The starting design is a 125-residue nanobody modelled against a DUF3757 domain-containing protein from Ralstonia. Every structure and outcome here is computed, and none has been confirmed by experiment.

Target sequence: MRKSVTIMLVTLCSTAYAAIGTAGSTVDYCPKIADIQQTHSIYRANTNAGGEWLGIASSGSSGAIVQFDSAMIYPDQHGNAANATVGKCSYRLNSGMVDLRYQPGTTPEPRVSVTSPNVWERREGPFGLVFLECKQGDPQACKFTVNK

Starting design: QVQLVESGGGLVQAGGSLRLSCAASGFVDLIASVAWFRRAPGKEREFVAAIILGIGYTYYADSVKGRFTISRDHAKNTVSLQMNSLRPEDTAVYYCAANVQDSPNVQKEEVYSYWGQGTRVTVSA

A model of the two together, with the target as the first chain:
Amino acid sequence: MRKSVTIMLVTLCSTAYAAIGTAGSTVDYCPKIADIQQTHSIYRANTNAGGEWLGIASSGSSGAIVQFDSAMIYPDQHGNAANATVGKCSYRLNSGMVDLRYQPGTTPEPRVSVTSPNVWERREGPFGLVFLECKQGDPQACKFTVNK
Amino acid sequence: QVQLVESGGGLVQAGGSLRLSCAASGFVDLIASVAWFRRAPGKEREFVAAIILGIGYTYYADSVKGRFTISRDHAKNTVSLQMNSLRPEDTAVYYCAANVQDSPNVQKEEVYSYWGQGTRVTVSA
């Protein structure tokens, strides 16, 4: 019924639904700058798997997105990059930075697999934190597969 | 935005235990990590513990490792710090802090954009 104005909103019928109707996994990635919508301090983009990337600029950060910076993915506590969680896709603003969170509020936390080791570099921080970092010019190069 | 309120501070004898709580409100689903910091009289604020909420990783300063446990209550949007085997050196104002930007440097104050007002813990000899 509500699809009444189907044609004008047909966009909603298409891509995200492949993830539901398909037996395989969905590939997702950091959104292009052009696909990120800003309303005040809130930044949004669609994910391929349905739902959204969402972020808020904290105090001292503001303005339009000017550049993709990097992405972070955490392997699980056994170091398994096939059972990881997305940390962020991070963008530079006119002033400061904003991180986009992958489908925030989803329970259980979405799990993902990283299959492109050339793009995702293993890093180790203080206290032995292991994470995977993607620093590519193109945010869509920072790809991961959403686990079923 | 994000607001944080600490509770659970008080006076306790050495060897005792306290449980601090940090309740978050606002855009709580965007919080990347929560940390506890403390400021002892006459000292600079120092890192105590942190948790990365998505994956559940926890980190501790060496001085509290094995005695303190940070944990998340997902249903109540709270992060707790269980403090056991307390010592007079643990006397401080304890601050809860949160960020909405992931960082591998969870021990650094500058990572956190949101702070509570603090809760006082006094450990008597």
């Amino acid at each position: 019924m509500r699809k009444s104005v189907t044609i004008m909103l047909v966009t909603l019928c298409s891509t995200a639904y492949a993830a539901i109707g398909t037996a395989g996994s969905t590939v997702d990635y950091c959104p292009k700058i052009a696909d990120i919508q800003q309303t005040h301090s809130i930044y949004r983009a669609n994910t391929n798997a349905g739902g959204e990337w969402l972020g808020i600029a904290s105090s001292g950060s503001s303005g339009a997105i000017v550049q993709f910076d990097s992405a972070m993915i955490y392997p699980d506590q056994h170091g398994n990059a096939a059972n990881a969680t997305v940390g962020k896709c991070s963008y530079r603003l006119n002033s400061g930075m904003v991180d986009l969170r992958y489908q925030p509020g989803t329970t259980p936390e979405p799990r993902v697999s990283v299959t492109s080791p050339n793009v995702w570099e293993r890093r180790e921080g203080p206290f032995g934190l292991v994470f995977l970092e993607c620093k590519q010019g193109d945010p869509q190069a920072c790809k991961f597969t959403v686990n079923k | 935005q994000v607001q944080l309120v600490e509770s659970g501070g008080g006076l306790v004898q050495a060897g005792g235990s306290l449980r601090l709580s940090c309740a978050a409100s606002g855009f709580v689903d965007l919080i990347a990590s929560v940390a506890w910091f403390r400021r002892a009289p006459g000292k600079e604020r120092e890192f105590v513990a942190a948790i990365i909420l998505g994956i559940g990783y926890t980190y501790y300063a060496d001085s509290v490792k094995g005695r303190f446990t940070i944990s998340r209550d997902h249903a109540k949007n709270t992060v707790s710090l269980q403090m056991n085997s307390l010592r007079p050196e643990d006397t401080a104002v304890y601050y809860c802090a949160a960020n909405v930007q992931d960082s591998p440097n969870v021990q650094k104050e500058e990572v956190y954009s949101y702070w509570g007002q603090g809760t006082r813990v006094t450990v008597s000899a």

Numbering is sequential along each chain and follows no antibody scheme. In the binder's CDR1, Phe27 and Leu30 rest on target strands around Ile56. CDR2 lies against the target's Tyr74, Thr85, Phe127 and Leu129. CDR3 reaches from target Ser58 to Phe131, with the backbone of binder Asp102 hydrogen-bonded to target Lys88 and Asp99. All replacements are in the binder, and each mutant is compared with the parent, the best design so far.

## Mutant 1

The predicted effect of Phe27Met with Val100Phe is a reduction in binding. Binder Met27 keeps target Ile56 but loses Ile42, while Phe100 touches Ile56 just as valine does. Binder Asp102 also loses its backbone hydrogen bond to target Asp99. Either thinner packing at 27 or extra bulk at 100 could be responsible.

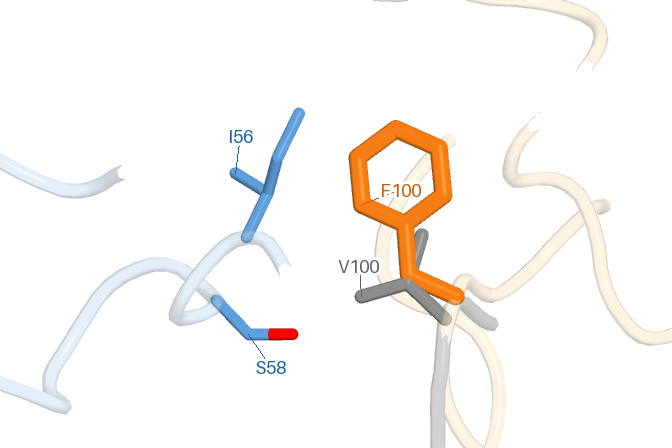
Val100Phe beside target Ile56 and Ser58, with the old side chain gray, the new one orange and target residues blue. Here and below, any dashes link polar atoms that lie close in one sampled model; the discussion ignores those that don't recur across predictions.

## Mutant 2

If Tyr57Met and Gln101Arg go ahead, the parent is expected to remain much the better binder. In the parent, Tyr57 hydrogen-bonds to the target backbone at Pro75 and Asp76, and Gln101 does so at Met97. Methionine lacks tyrosine's hydroxyl, but the mutant cannot be placed reliably, so the cause stays open.

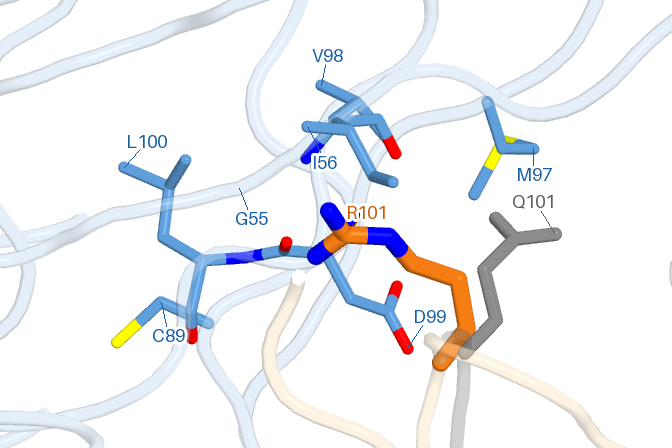
Gln101Arg laid onto the parent's pose, near target Met97, Val98 and Asp99.

## Mutant 3

When Ile31Glu and Pro104Ile are applied, modelled binding weakens sharply. The parent's Ile31 only grazes target Arg101, and its Pro104 rests on target Phe131. No dependable arrangement emerges for the mutant, so contacts cannot explain the loss.

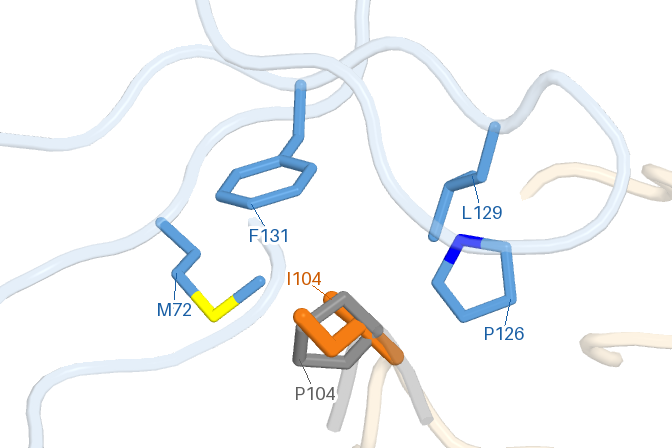
Pro104Ile near target Pro126, Leu129 and Phe131.

## Mutant 4

The computed effect of Asp102Phe with Pro104Val is an improvement in binding, and both are carried forward. Binder Asp102 has a hydrogen bond to target Tyr74 and a salt bridge to Arg101, but sits near the like charge of Asp99. Phe102 instead packs against target Met72, Tyr74 and Leu129, keeping the backbone bonds. Binder Val104 retains target Phe131 and adds Gly125, Pro126 and Leu129. This patch seems to favor nonpolar packing, though neither replacement can be credited alone.

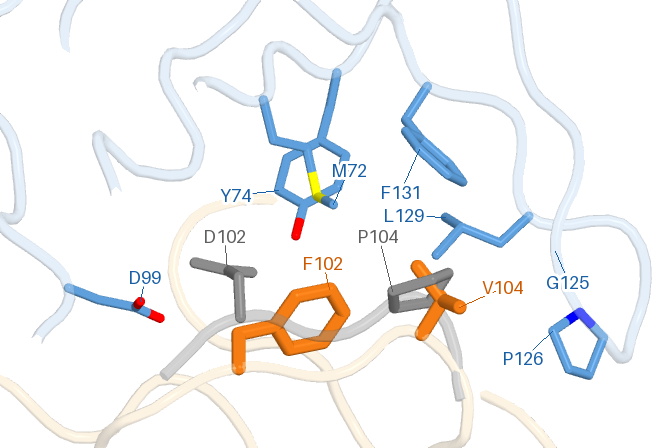
Asp102Phe and Pro104Val among target Met72, Tyr74, Leu129 and Phe131.

## Mutant 5

With Ile31Trp and Tyr57Trp, the mutant is predicted to bind less well than the parent. Binder residue 31 keeps its backbone bond to target Arg101. Trp57 spreads over more of the target but gives up tyrosine's hydrogen bonds to the backbone from Pro75 to Gln77, and binder Phe27 slips off target Ile42. Broader packing may not repay those losses.

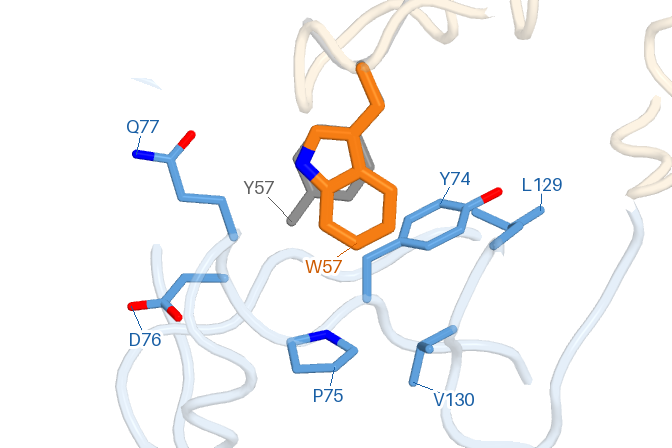
Tyr57Trp beside target Tyr74, Pro75, Asp76 and Gln77.

## Mutant 6

When Val106Gly is applied, binding is expected to strengthen, and this mutant becomes the parent. Valine leans on target Phe127, whereas glycine makes no lasting contact. Elsewhere, binder Tyr57 gains hydrogen bonds to the backbone of target Phe127 and Leu129, and binder Phe102 picks up packing on target Lys88, although binder Val104 loses some of its own. Removing the side chain plausibly lets the target loop settle against CDR2.

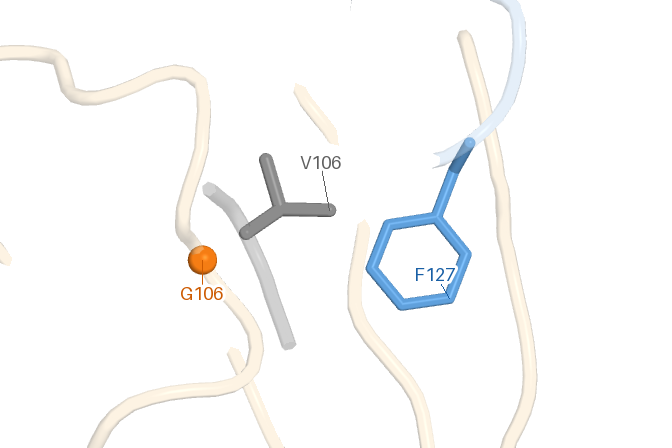
Val106Gly next to target Phe127.

## Mutant 7

The predicted effect of Gly54Ile with Tyr59Val is better binding, so both are kept. Binder Gly54 scarcely reaches target Glu109, while isoleucine packs against Tyr74, Thr85 and Glu109. Binder residue 59 touches target Phe127 either way. Filling the space at 54 is a plausible explanation, but this pair does not isolate it.

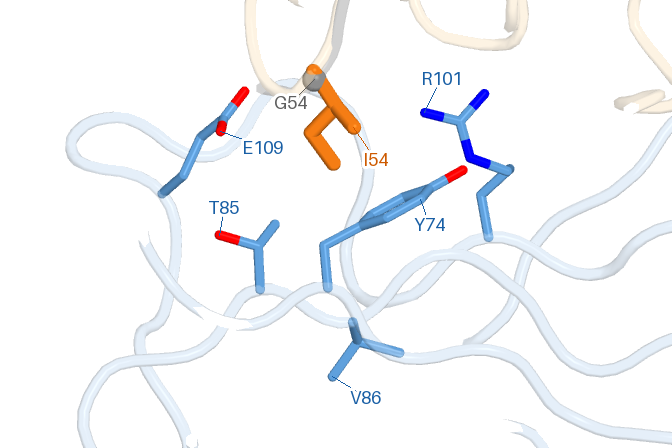
Gly54Ile facing target Tyr74, Thr85 and Glu109.

## Mutant 8

If Ile54Val and Val59Tyr go ahead, the mutant is predicted to roughly match the parent, which stays. Binder Val54 reaches the same target residues as isoleucine, and Tyr59 still meets target Phe127. This suggests that a branched side chain at 54 matters more than the choice at 59.

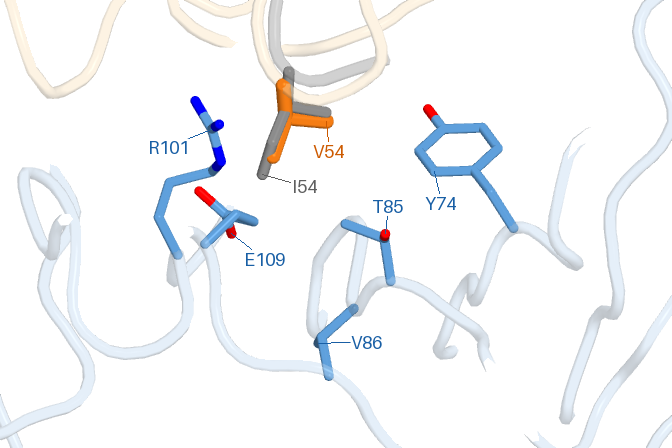
Ile54Val beside target Tyr74, Thr85 and Glu109.

## Mutant 9

When Ile55Phe is applied, computed binding weakens greatly. Isoleucine sits on target Tyr74 and Thr85, while the ring leaves Thr85 for Pro75, Asp76 and Leu129. Binder Ile54 also loses target Thr85, and binder Tyr57 loses its bond to the backbone of target Leu129. The larger residue appears to dislodge its neighbors.

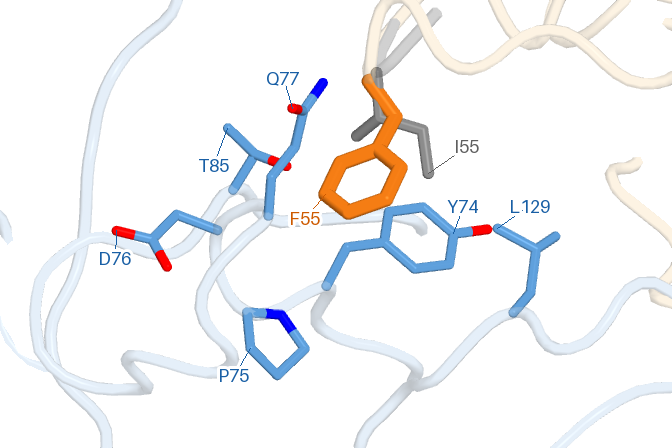
Ile55Phe among target Tyr74, Pro75, Thr85 and Leu129.

## Mutant 10

The modelled effect of Tyr57Phe with Gln101Phe is about neutral, and neither is kept. Binder Phe57 cannot make the hydroxyl's hydrogen bonds but packs against target Gly128 and Leu129. Binder Phe101 adds target Val98 to Met97 and Asp99. Either those hydrogen bonds are dispensable or the added packing offsets their loss.

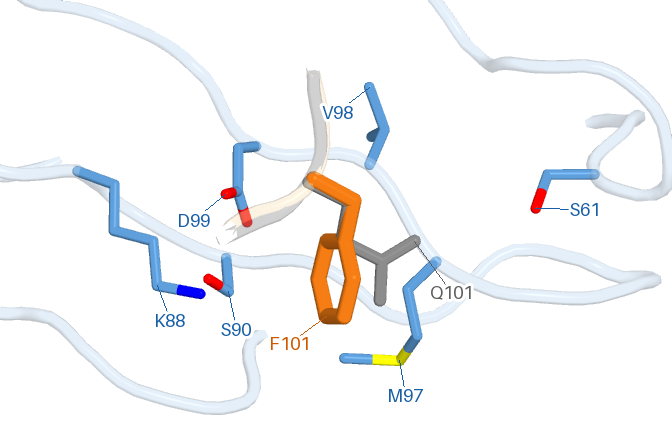
Gln101Phe alongside target Met97, Val98 and Asp99.

## Mutant 11

If Phe27Leu and Val104Asp go ahead, the parent is expected to be the better binder. Binder Leu27 loses target Ile42 and hardly reaches Ile56. Binder Asp104 keeps target Pro126 but loses Phe131, bringing a charge to a nonpolar patch. Both sites shed hydrophobic contact, so both may contribute.

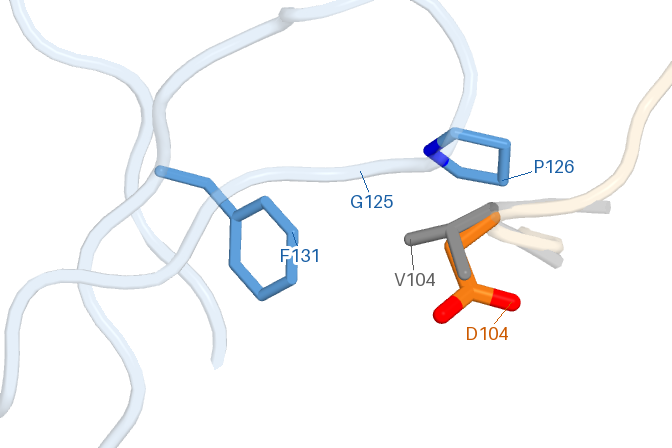
Val104Asp near target Gly125, Pro126 and Phe131.

## Mutant 12

With Ile31Arg and Phe102Tyr applied, predicted binding falls steeply. The parent's Ile31 bonds through its backbone to target Arg101, and its Phe102 packs against target Met72, Lys88 and Leu129. Charge repulsion or a buried hydroxyl could be costly, but the mutant has no trustworthy pose in which to check either.

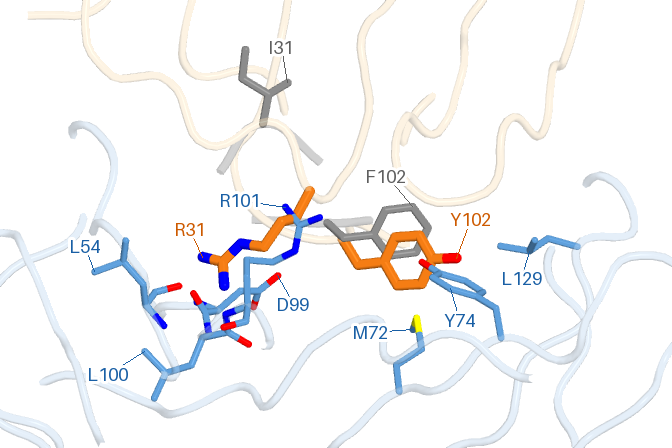
Phe102Tyr and Ile31Arg laid onto the parent's pose, near target Met72, Arg101 and Leu129.

## Mutant 13

The computed effect of Asn105Arg with Ser113Asp is roughly neutral, leaving the parent in place. Binder residue 105 only brushes target Pro126 in either form. Binder Asp113 keeps serine's hydrogen bond to target Ser58 and adds packing there, with no evident benefit.

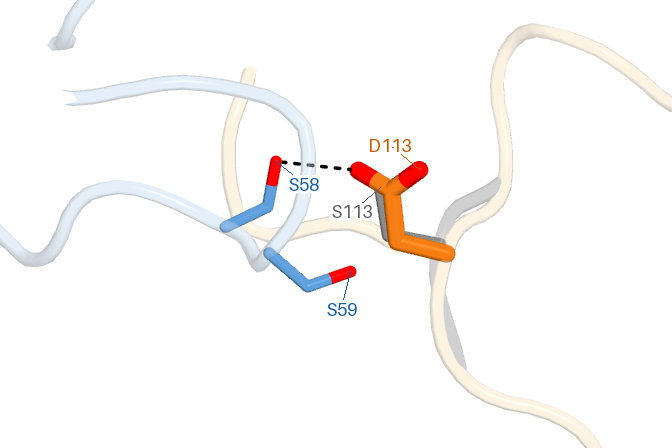
Ser113Asp beside target Ser58 and Ser59.

## Mutant 14

If Asp29Asn and Ile54Val go ahead, the parent is about matched in predicted binding, and it is retained. Binder Asn29 lies on target Pro104 and Gly105 as aspartate does, suggesting that the charge matters little. Val54 again preserves isoleucine's contacts.

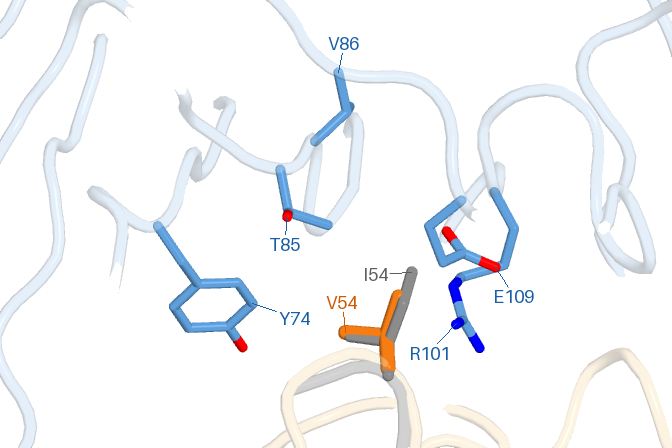
Ile54Val with target Tyr74, Thr85 and Glu109.

## Mutant 15

When Val100Arg and Asn105Val are applied, binding is expected to weaken severely. The parent's Val100 rests on target Ile56 and Ser58, while its Asn105 is peripheral. A long, charged residue may fit poorly at 100, but the mutant's placement is too uncertain to tell.

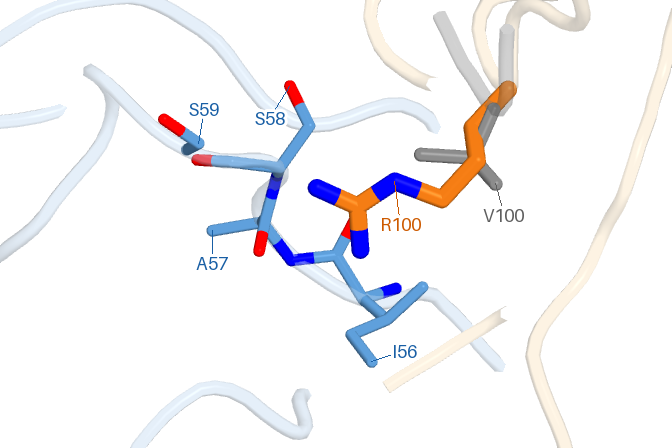
Val100Arg laid onto the parent's pose, near target Ile56 and Ser58.

## Mutant 16

The predicted effect of Ile54Val with Tyr57Arg is a large reduction in binding. Binder Val54 loses target Glu109. Binder Arg57 still bonds to the backbone of target Phe127, but no longer to that of Leu129. Since Val54 is tolerated in earlier pairs, suspicion falls on arginine, which puts a flexible, charged chain where a ring lies against target Leu129.

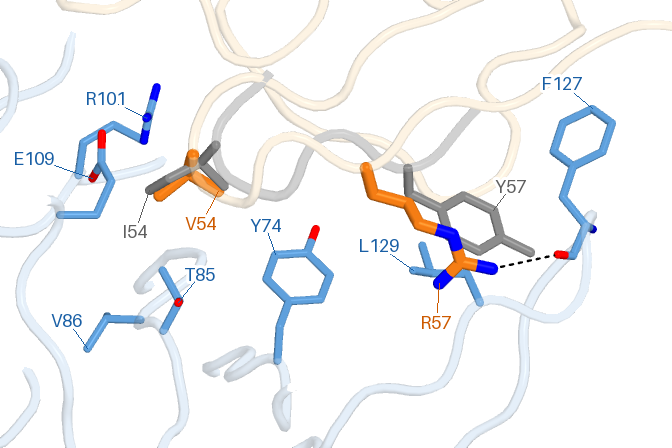
Ile54Val and Tyr57Arg with target Tyr74, Glu109, Phe127 and Leu129.

## Mutant 17

If Tyr57Asn and Phe102Trp go ahead, the parent is predicted to bind far better. Binder Asn57 touches target Leu129 but loses tyrosine's hydrogen bonds. Binder Trp102 keeps its backbone bonds and target Met72, yet stops packing on Lys88 and Leu129. Asparagine may be too short, tryptophan too bulky, or both.

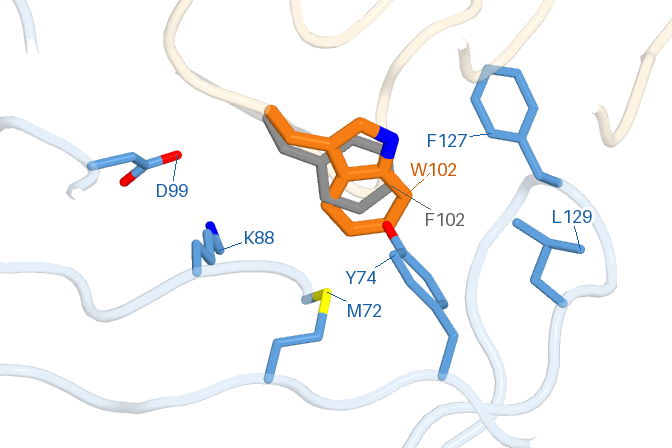
Phe102Trp among target Met72, Lys88 and Leu129.

## The resulting design

The best design overall is mutant 7, which carries Gly54Ile, Tyr59Val, Asp102Phe, Pro104Val and Val106Gly. It is predicted to bind far better than the start, and its interface is modelled with confidence.

Final sequence: QVQLVESGGGLVQAGGSLRLSCAASGFVDLIASVAWFRRAPGKEREFVAAIILIIGYTVYADSVKGRFTISRDHAKNTVSLQMNSLRPEDTAVYYCAANVQFSVNGQKEEVYSYWGQGTRVTVSA

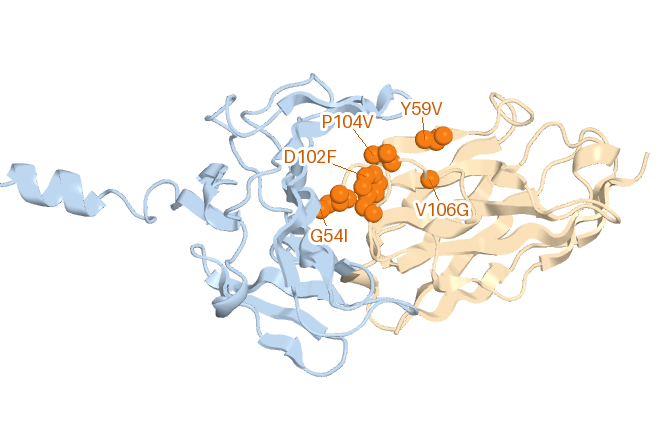
The final complex, with the target pale blue, the binder pale orange and side chains that differ from the start as orange spheres.

The predictions favor nonpolar side chains of well-matched size, supported by backbone hydrogen bonds. In CDR3, that means phenylalanine at 102 against target Met72, Lys88 and Leu129, valine at 104 against target Pro126 and Phe131, and glycine at 106. CDR2 does best with isoleucine or valine at 54 and isoleucine at 55, covering target Tyr74 and Thr85, plus tyrosine or perhaps phenylalanine at 57 on target Leu129. Binder Phe27, Leu30 and Val100 cover the patch around target Ile56. Binder positions 29, 59 and 113 appear more forgiving.

The clearest replacement to avoid is phenylalanine at binder position 55. With less certainty, because they come in pairs, the predictions also disfavor charge at binder positions 31, 57, 100 and 104, larger rings at 57 and 102, and loss of the ring at 27 or 57.